# Mutating a minibinder against an archaeal GIY-YIG protein

The target is a GIY-YIG domain-containing protein from Archaea.

Target sequence: MSVRKGTYVLFVTLGSDRNITVGARGPHLFKAGTYCYVGSAMAGLDQRLARHLAHEKTLKWHIDYLTTVCDSSEAWISYPEPIPECELADRVGALGGIPEMEHFGCSDCRCLTHLFRVDAGTKTDLVSELHLARYRSP

Starting binder: SLLEEEELMEIIVEPMADELQKIIKKTTDPKEKKRLAKFLHEMLKLIPGFDGIDSLPEEIREAINQ

The predicted pose of the binder on its target:
């Protein structure tokens, strides 16, 4: 059976400054605010986003270290004609996303990073300009 | 429809890796823990977009390297 395939951004909000050690990296101070993570779900948006939006999970991806401690998260999808993952990351940066940590979540591409810090205005611009749709769990 | 190999690897392998990680956490024998942690790493390498060994928790990484 065919599943929805696409790319997405995950907005992750930290309500306070957090020192987080992402895997083998040393402690990194994440300032309170909203972060935008770019990814793809070519095996299925529902499966991938259900995992990302869950607070309790095993730690396997870079983003897991944020989603397991964040105050809230929400996903927006590029579907059914998805913007390719690397292009999506480039456009997040071009629209005002500030790279937070190099080589975050981008082992399969040549992007500098897939994690950006965004303010409320940038978040609004991203979802509007890129025609992203709010993801809701089935 | 027939799933492509990469899609099949992610759908099957990711849940198995989650369960294996839980087993490794409960494993106390160092030799067995190392064997399982190395197997987990090999499984994760099959998943497109895996962030690499440096994304794994310290306990897993230390078991691989002991």

Every structure and outcome here is a computed prediction, and none is a laboratory measurement.

## Trial 1: D54→L

Binder loop residue D54 hydrogen-bonds to target H62 and, backbone to backbone, to A24. Is predicted binding worse or better with D54→L?

Result: Worse. Leucine keeps the backbone bond and rests against target A24, but cannot hydrogen-bond to H62, and binder S55 loses its packing with target W61. This spot probably prefers a polar side chain.

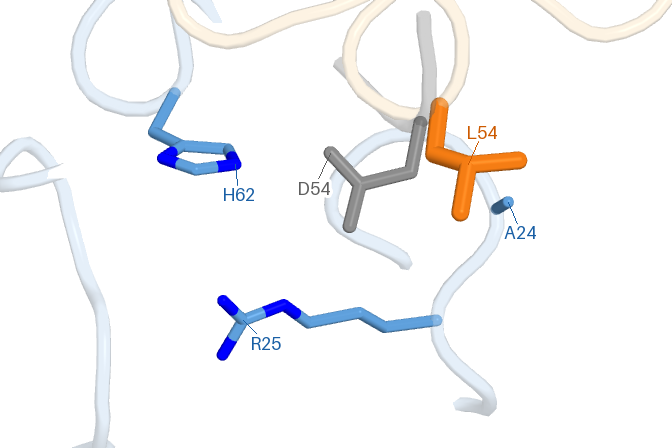
D54→L, with the old side chain gray, the new one orange, and target A24, R25 and H62 blue. Throughout, dashed lines are the polar contacts of just the one model drawn; the text goes by what most predictions agree on, which may be fewer bonds.

## Trial 2: D51→G

Binder loop residue D51 lies against target W61 and H62 and hydrogen-bonds to the latter's backbone. Does D51→G make the modelled association less stable?

Result: Yes, predicted stability falls. The glycine cannot be placed reliably; removing the side chain may cost an anchor and loosen the loop.

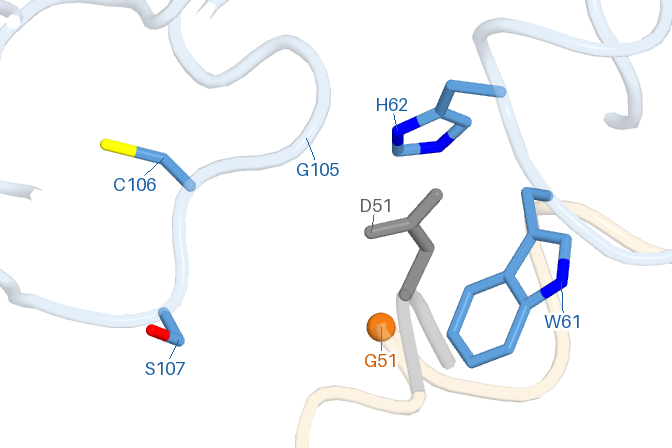
D51→G beside target W61, H62 and S107.

## Trial 3: E14→L

In the binder's first helix, E14 forms salt bridges with target R51 and K60 and touches W61. Is the E14→L variant expected to bind more tightly or more loosely than the incumbent, the best design so far?

Result: More tightly, by prediction, so it becomes the incumbent. Leucine nestles against target K60 and W61, binder Q21 now reaches K60, and binder P48's backbone hydrogen-bonds to target R48. Nonpolar contact with the lysine's stem and the tryptophan ring apparently outweighs the salt bridges.

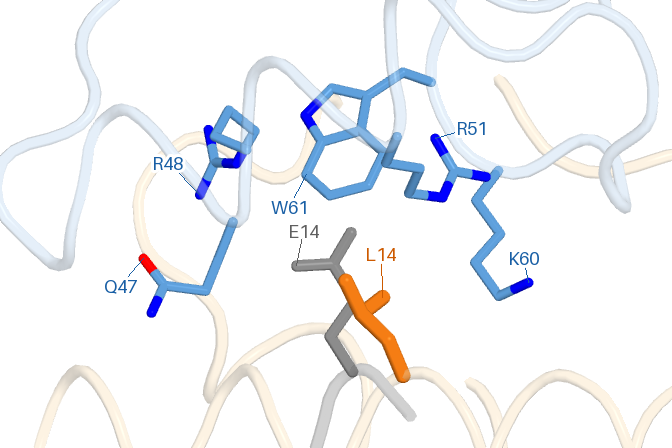
E14→L among target R51, K60 and W61.

## Trial 4: L56→F

Binder loop residue L56 only grazes target G23, L59, K60 and Y65. Is computed binding worse or better with L56→F?

Result: Neither; it is about unchanged, and the incumbent stays. The phenylalanine's backbone hydrogen-bonds to target Y65, while binder L14 loses its packing with target K60. The ring itself seems to add little.

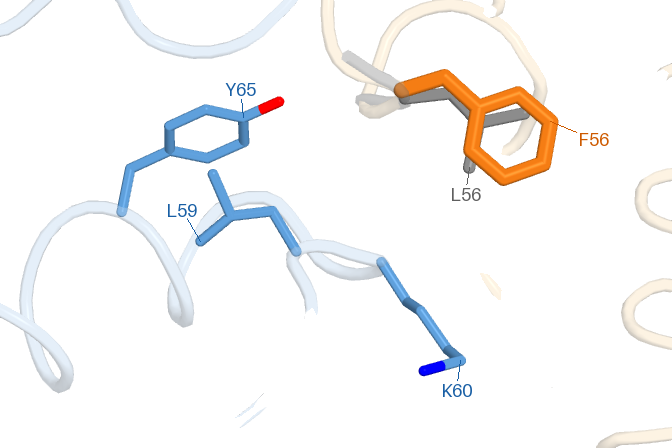
L56→F near target L59, K60 and Y65.

## Trial 5: Q21→I

Binder Q21, in the first helix, touches and hydrogen-bonds to target T58 and K60, and also bonds to L59's backbone. Does Q21→I make the predicted complex less stable?

Result: Yes, it does. Isoleucine still touches target T58 and K60 but makes none of those hydrogen bonds. That is the likely cost, although contacts also shift elsewhere.

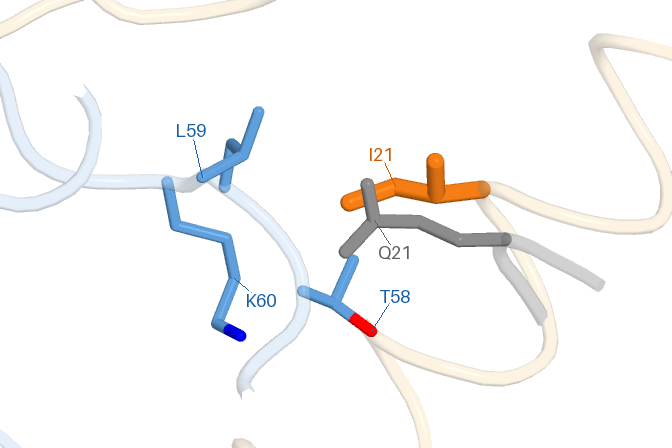
Q21→I beside target T58, L59 and K60.

## Trial 6: E7→D

In the incumbent's first helix, E7 leans on target V3. Does E7→D tighten or loosen predicted binding?

Result: Neither; it is expected to bind about as well, and E7 stays. Aspartate forms a salt bridge with target K5 and touches A43 instead, seemingly an even trade.

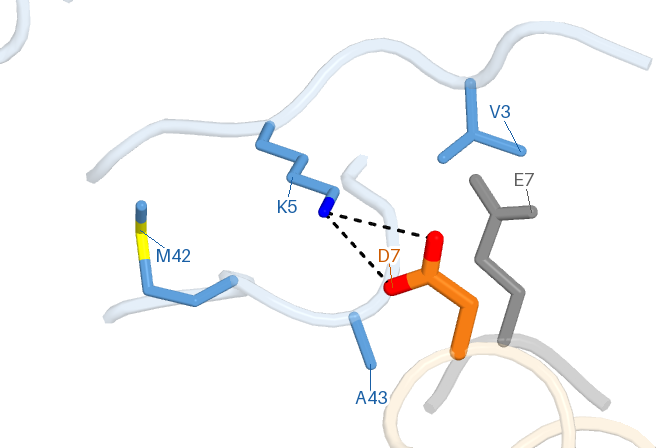
E7→D near target V3, K5 and A43.

## Trial 7: D18→Y

Binder D18, in the first helix, hydrogen-bonds to target T58 and forms a salt bridge with K60. Is modelled binding worse or better with D18→Y?

Result: Far worse. The tyrosine's placement is uncertain, but a bulky neutral ring presumably cannot replace a compact acid beside the lysine.

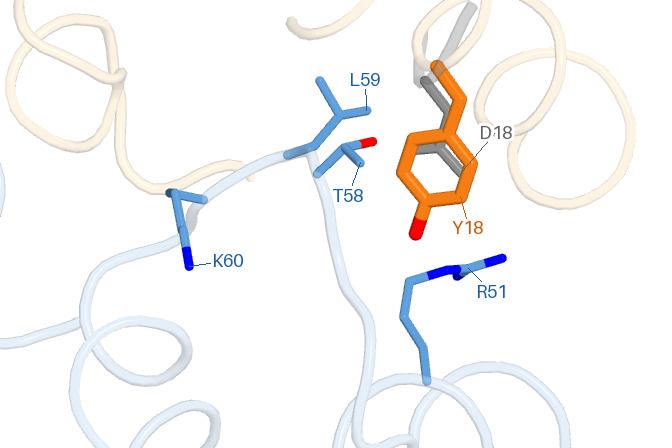
D18→Y near target R51, T58 and K60.

## Trial 8: L14→A

Binder L14 sits against target K60 and W61. Does L14→A destabilize the computed association?

Result: Yes, greatly. Alanine only brushes target K60, and binder Q21 loses its hydrogen bonds to target T58 and K60. Being nonpolar seems insufficient without the bulk to fill this space.

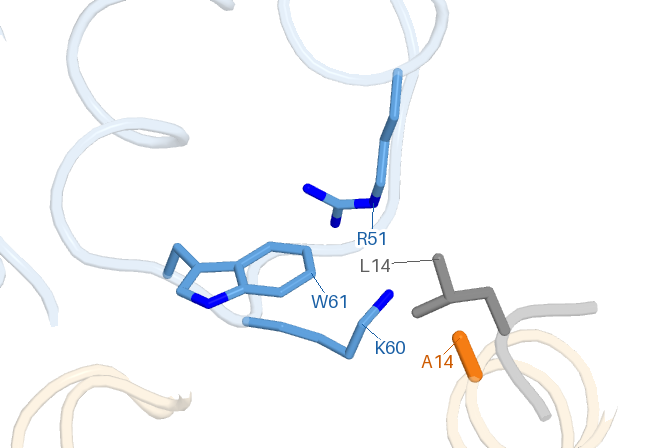
L14→A among target R51, K60 and W61.

## Trial 9: D18→H

Binder D18 still pairs with target T58 and K60. Would the D18→H variant be expected to bind more tightly or more loosely than the incumbent?

Result: Far more loosely, in the prediction. Histidine takes no dependable position. It can form hydrogen bonds, but probably lacks the charge and shape this site favors.

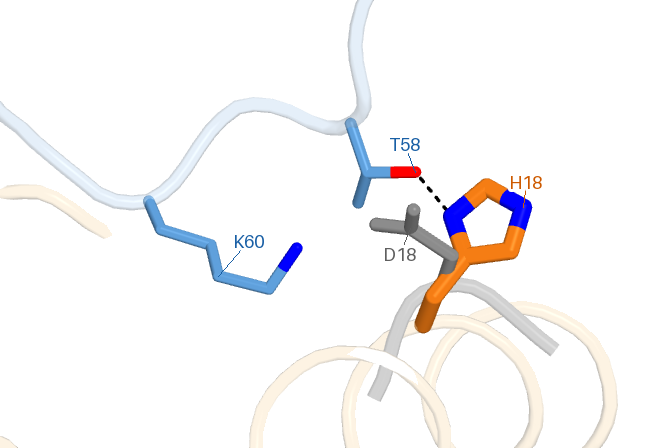
D18→H beside target T58 and K60.

## Trial 10: P15→K

Binder P15 lies in the first helix, with no lasting target contact. Is predicted binding worse or better with P15→K?

Result: Better, and the mutation joins E14→L in the incumbent. Lysine makes no lasting contact either, but binder E6 gains a salt bridge with target K5 and binder F50 meets target K60, while binder R61 loses its bond to target G23. Proline disrupts helices, so replacing it may steady this one.

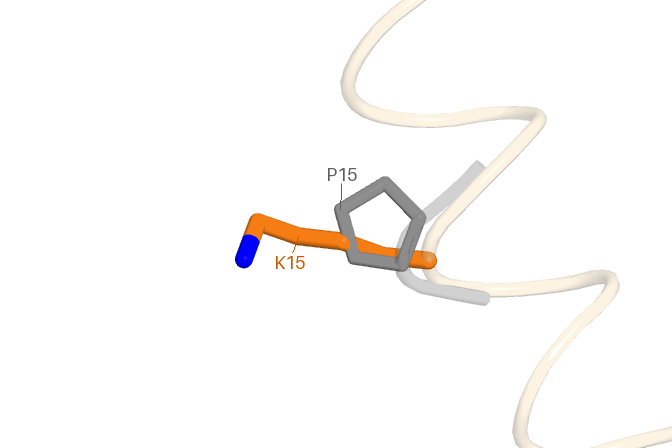
P15→K, with no target residue close enough to draw.

## Trial 11: G49→F

Binder loop residue G49 hydrogen-bonds through its backbone to target W61. Does G49→F make the modelled association less stable?

Result: Yes, predicted stability drops. Phenylalanine keeps that bond, adds a backbone bond to target D108, and touches S40, M42 and D108. These gains do not explain the result; perhaps the loop needs glycine's flexibility, as binder D51 also loses contact with target G105.

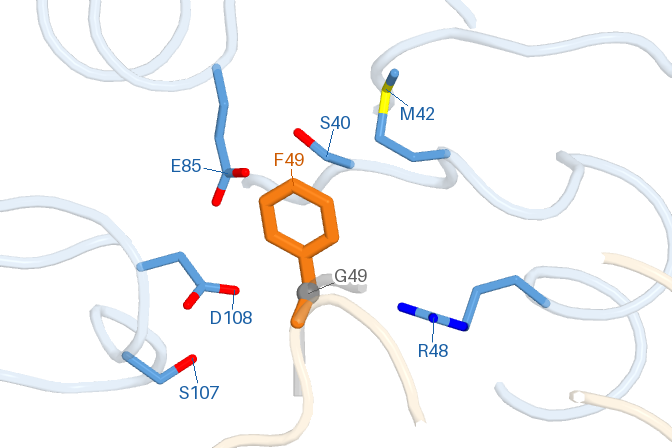
G49→F near target S40, M42 and D108.

## Trial 12: D54→T

In the current incumbent, D54 makes only its backbone bond to target A24. Is the predicted grip tighter or looser with D54→T?

Result: Neither; it is about the same, so D54 stays. Threonine keeps that bond, touches target A24 and hydrogen-bonds to H62. Its hydroxyl may explain why it is tolerated where leucine is not.

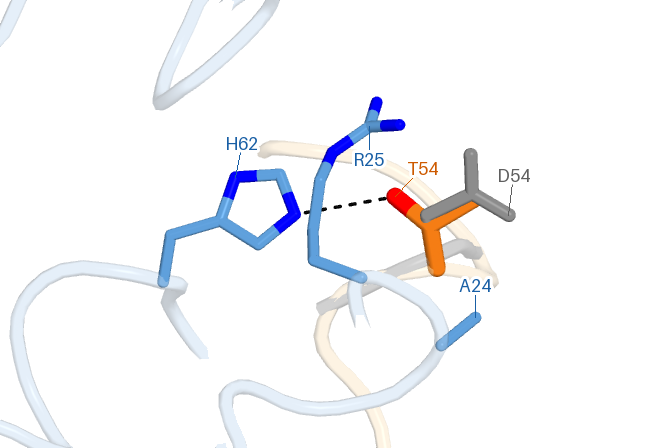
D54→T beside target A24, R25 and H62.

## Trial 13: E10→Q

Binder E10, in the first helix, touches target A43 and forms a salt bridge with R48. Is computed binding worse or better with E10→Q?

Result: Worse. Glutamine loses the contact with target A43 and offers R48 only a hydrogen bond. Since its length is similar, the missing charge is the likely cause.

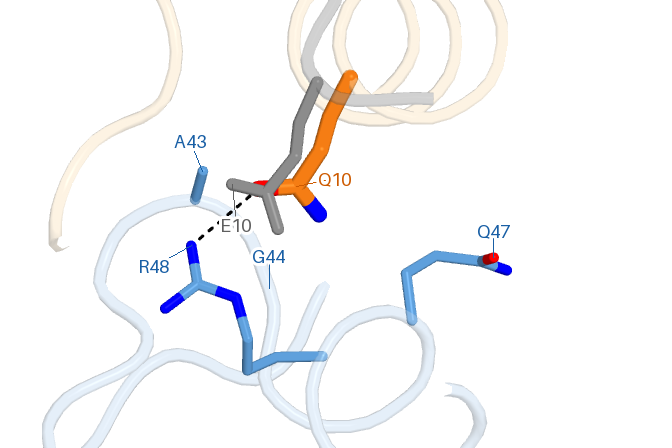
E10→Q near target A43, Q47 and R48.

## Trial 14: D18→E

Binder D18 holds target T58 by a hydrogen bond and K60 by a salt bridge. Does D18→E make the predicted association less stable?

Result: Yes, far less stable. Glutamate rests on target T58 but makes neither bond. The charge is unchanged, which suggests that one extra carbon puts the acid out of position.

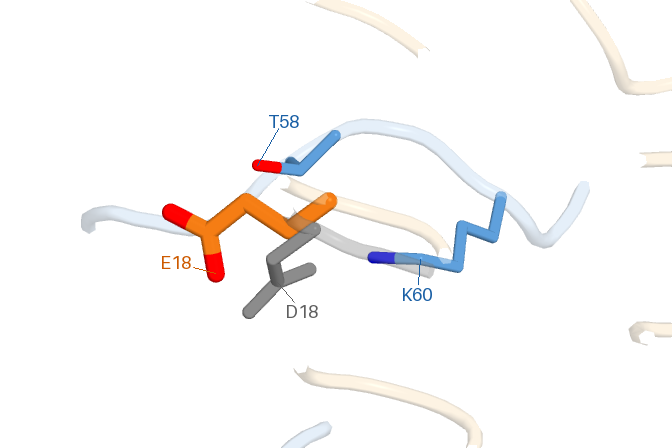
D18→E beside target T58 and K60.

## Trial 15: M16→E

Binder M16, in the first helix, has no consistent target contact. Is the M16→E variant predicted to bind more tightly or more loosely than the incumbent?

Result: More tightly, by prediction, and the mutation is kept. Glutamate also has no consistent partner. Binder R61 regains its bond to target G23's backbone, while binder F50 loses target K60 and S107. The contacts leave the gain unexplained, though added negative charge may suit this basic target surface.

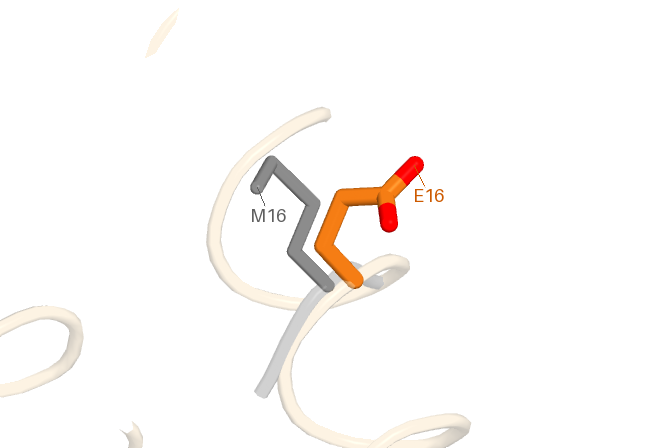
M16→E, with no target residue near enough to show.

## Trial 16: D18→W

The new incumbent retains D18's bonds to target T58 and K60. Is modelled binding worse or better with D18→W?

Result: Far worse. Tryptophan has no well-defined placement. Like the other rings tried here, it probably cannot mimic a short acid.

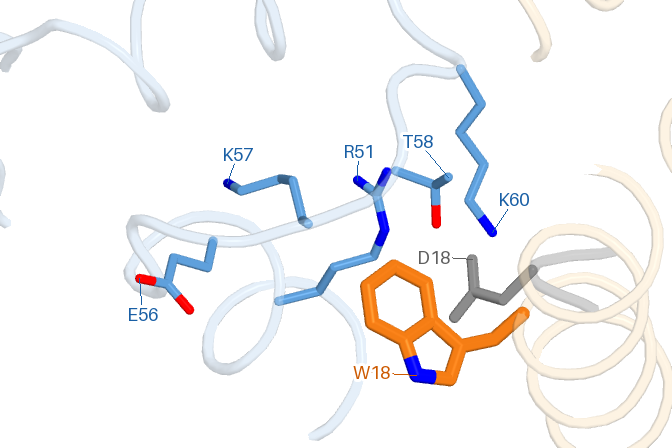
D18→W near target K57, T58 and K60.

## Trial 17: E10→N

Binder E10 now touches target A43 and Q47, hydrogen-bonds to Q47 and forms a salt bridge with R48. Does E10→N make the computed complex less stable?

Result: Yes, much less stable. Asparagine only skims target Q47, and binder E6 loses its salt bridge with target K5. Losing reach as well as charge probably explains a steeper drop than with glutamine.

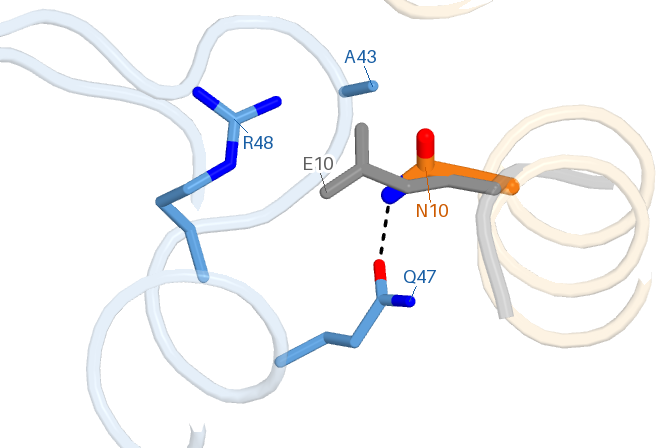
E10→N beside target A43, Q47 and R48.

## Which design comes out best?

The best design carries E14→L + P15→K + M16→E. It is predicted to bind far better than the starting binder, and its interface is modelled with confidence.

Final binder: SLLEEEELMEIIVLKEADELQKIIKKTTDPKEKKRLAKFLHEMLKLIPGFDGIDSLPEEIREAINQ

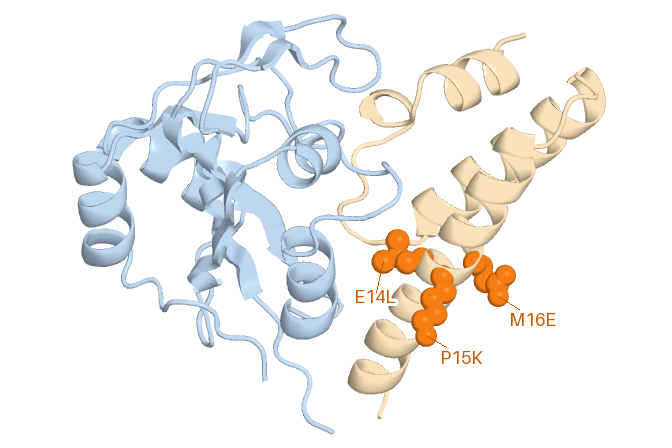
The whole final complex, with the target pale blue, the binder pale orange and the mutated side chains as orange spheres.

## What does this target want from a binder?

The predictions favor a first helix with acids of particular lengths: glutamate at binder position 10 for target R48, and aspartate at 18 for target T58 and K60. Between them, they favor a sizeable nonpolar residue, leucine, at 14 against target K60 and W61, supported by hydrogen bonds from binder Q21. Lysine at binder position 15 and glutamate at 16 appear to help indirectly.

In the binder's loop, the predictions favor glycine at 49, aspartate at 51 against target W61 and H62, and a small polar residue, aspartate or threonine, at 54. Binder position 7 tolerates either acid, and 56 accepts leucine or phenylalanine.

The changes to avoid in the binder, by prediction, are rings or a longer acid at 18, neutral amides at 10, alanine at 14, glycine at 51, and bulky nonpolar side chains at 21, 49 or 54.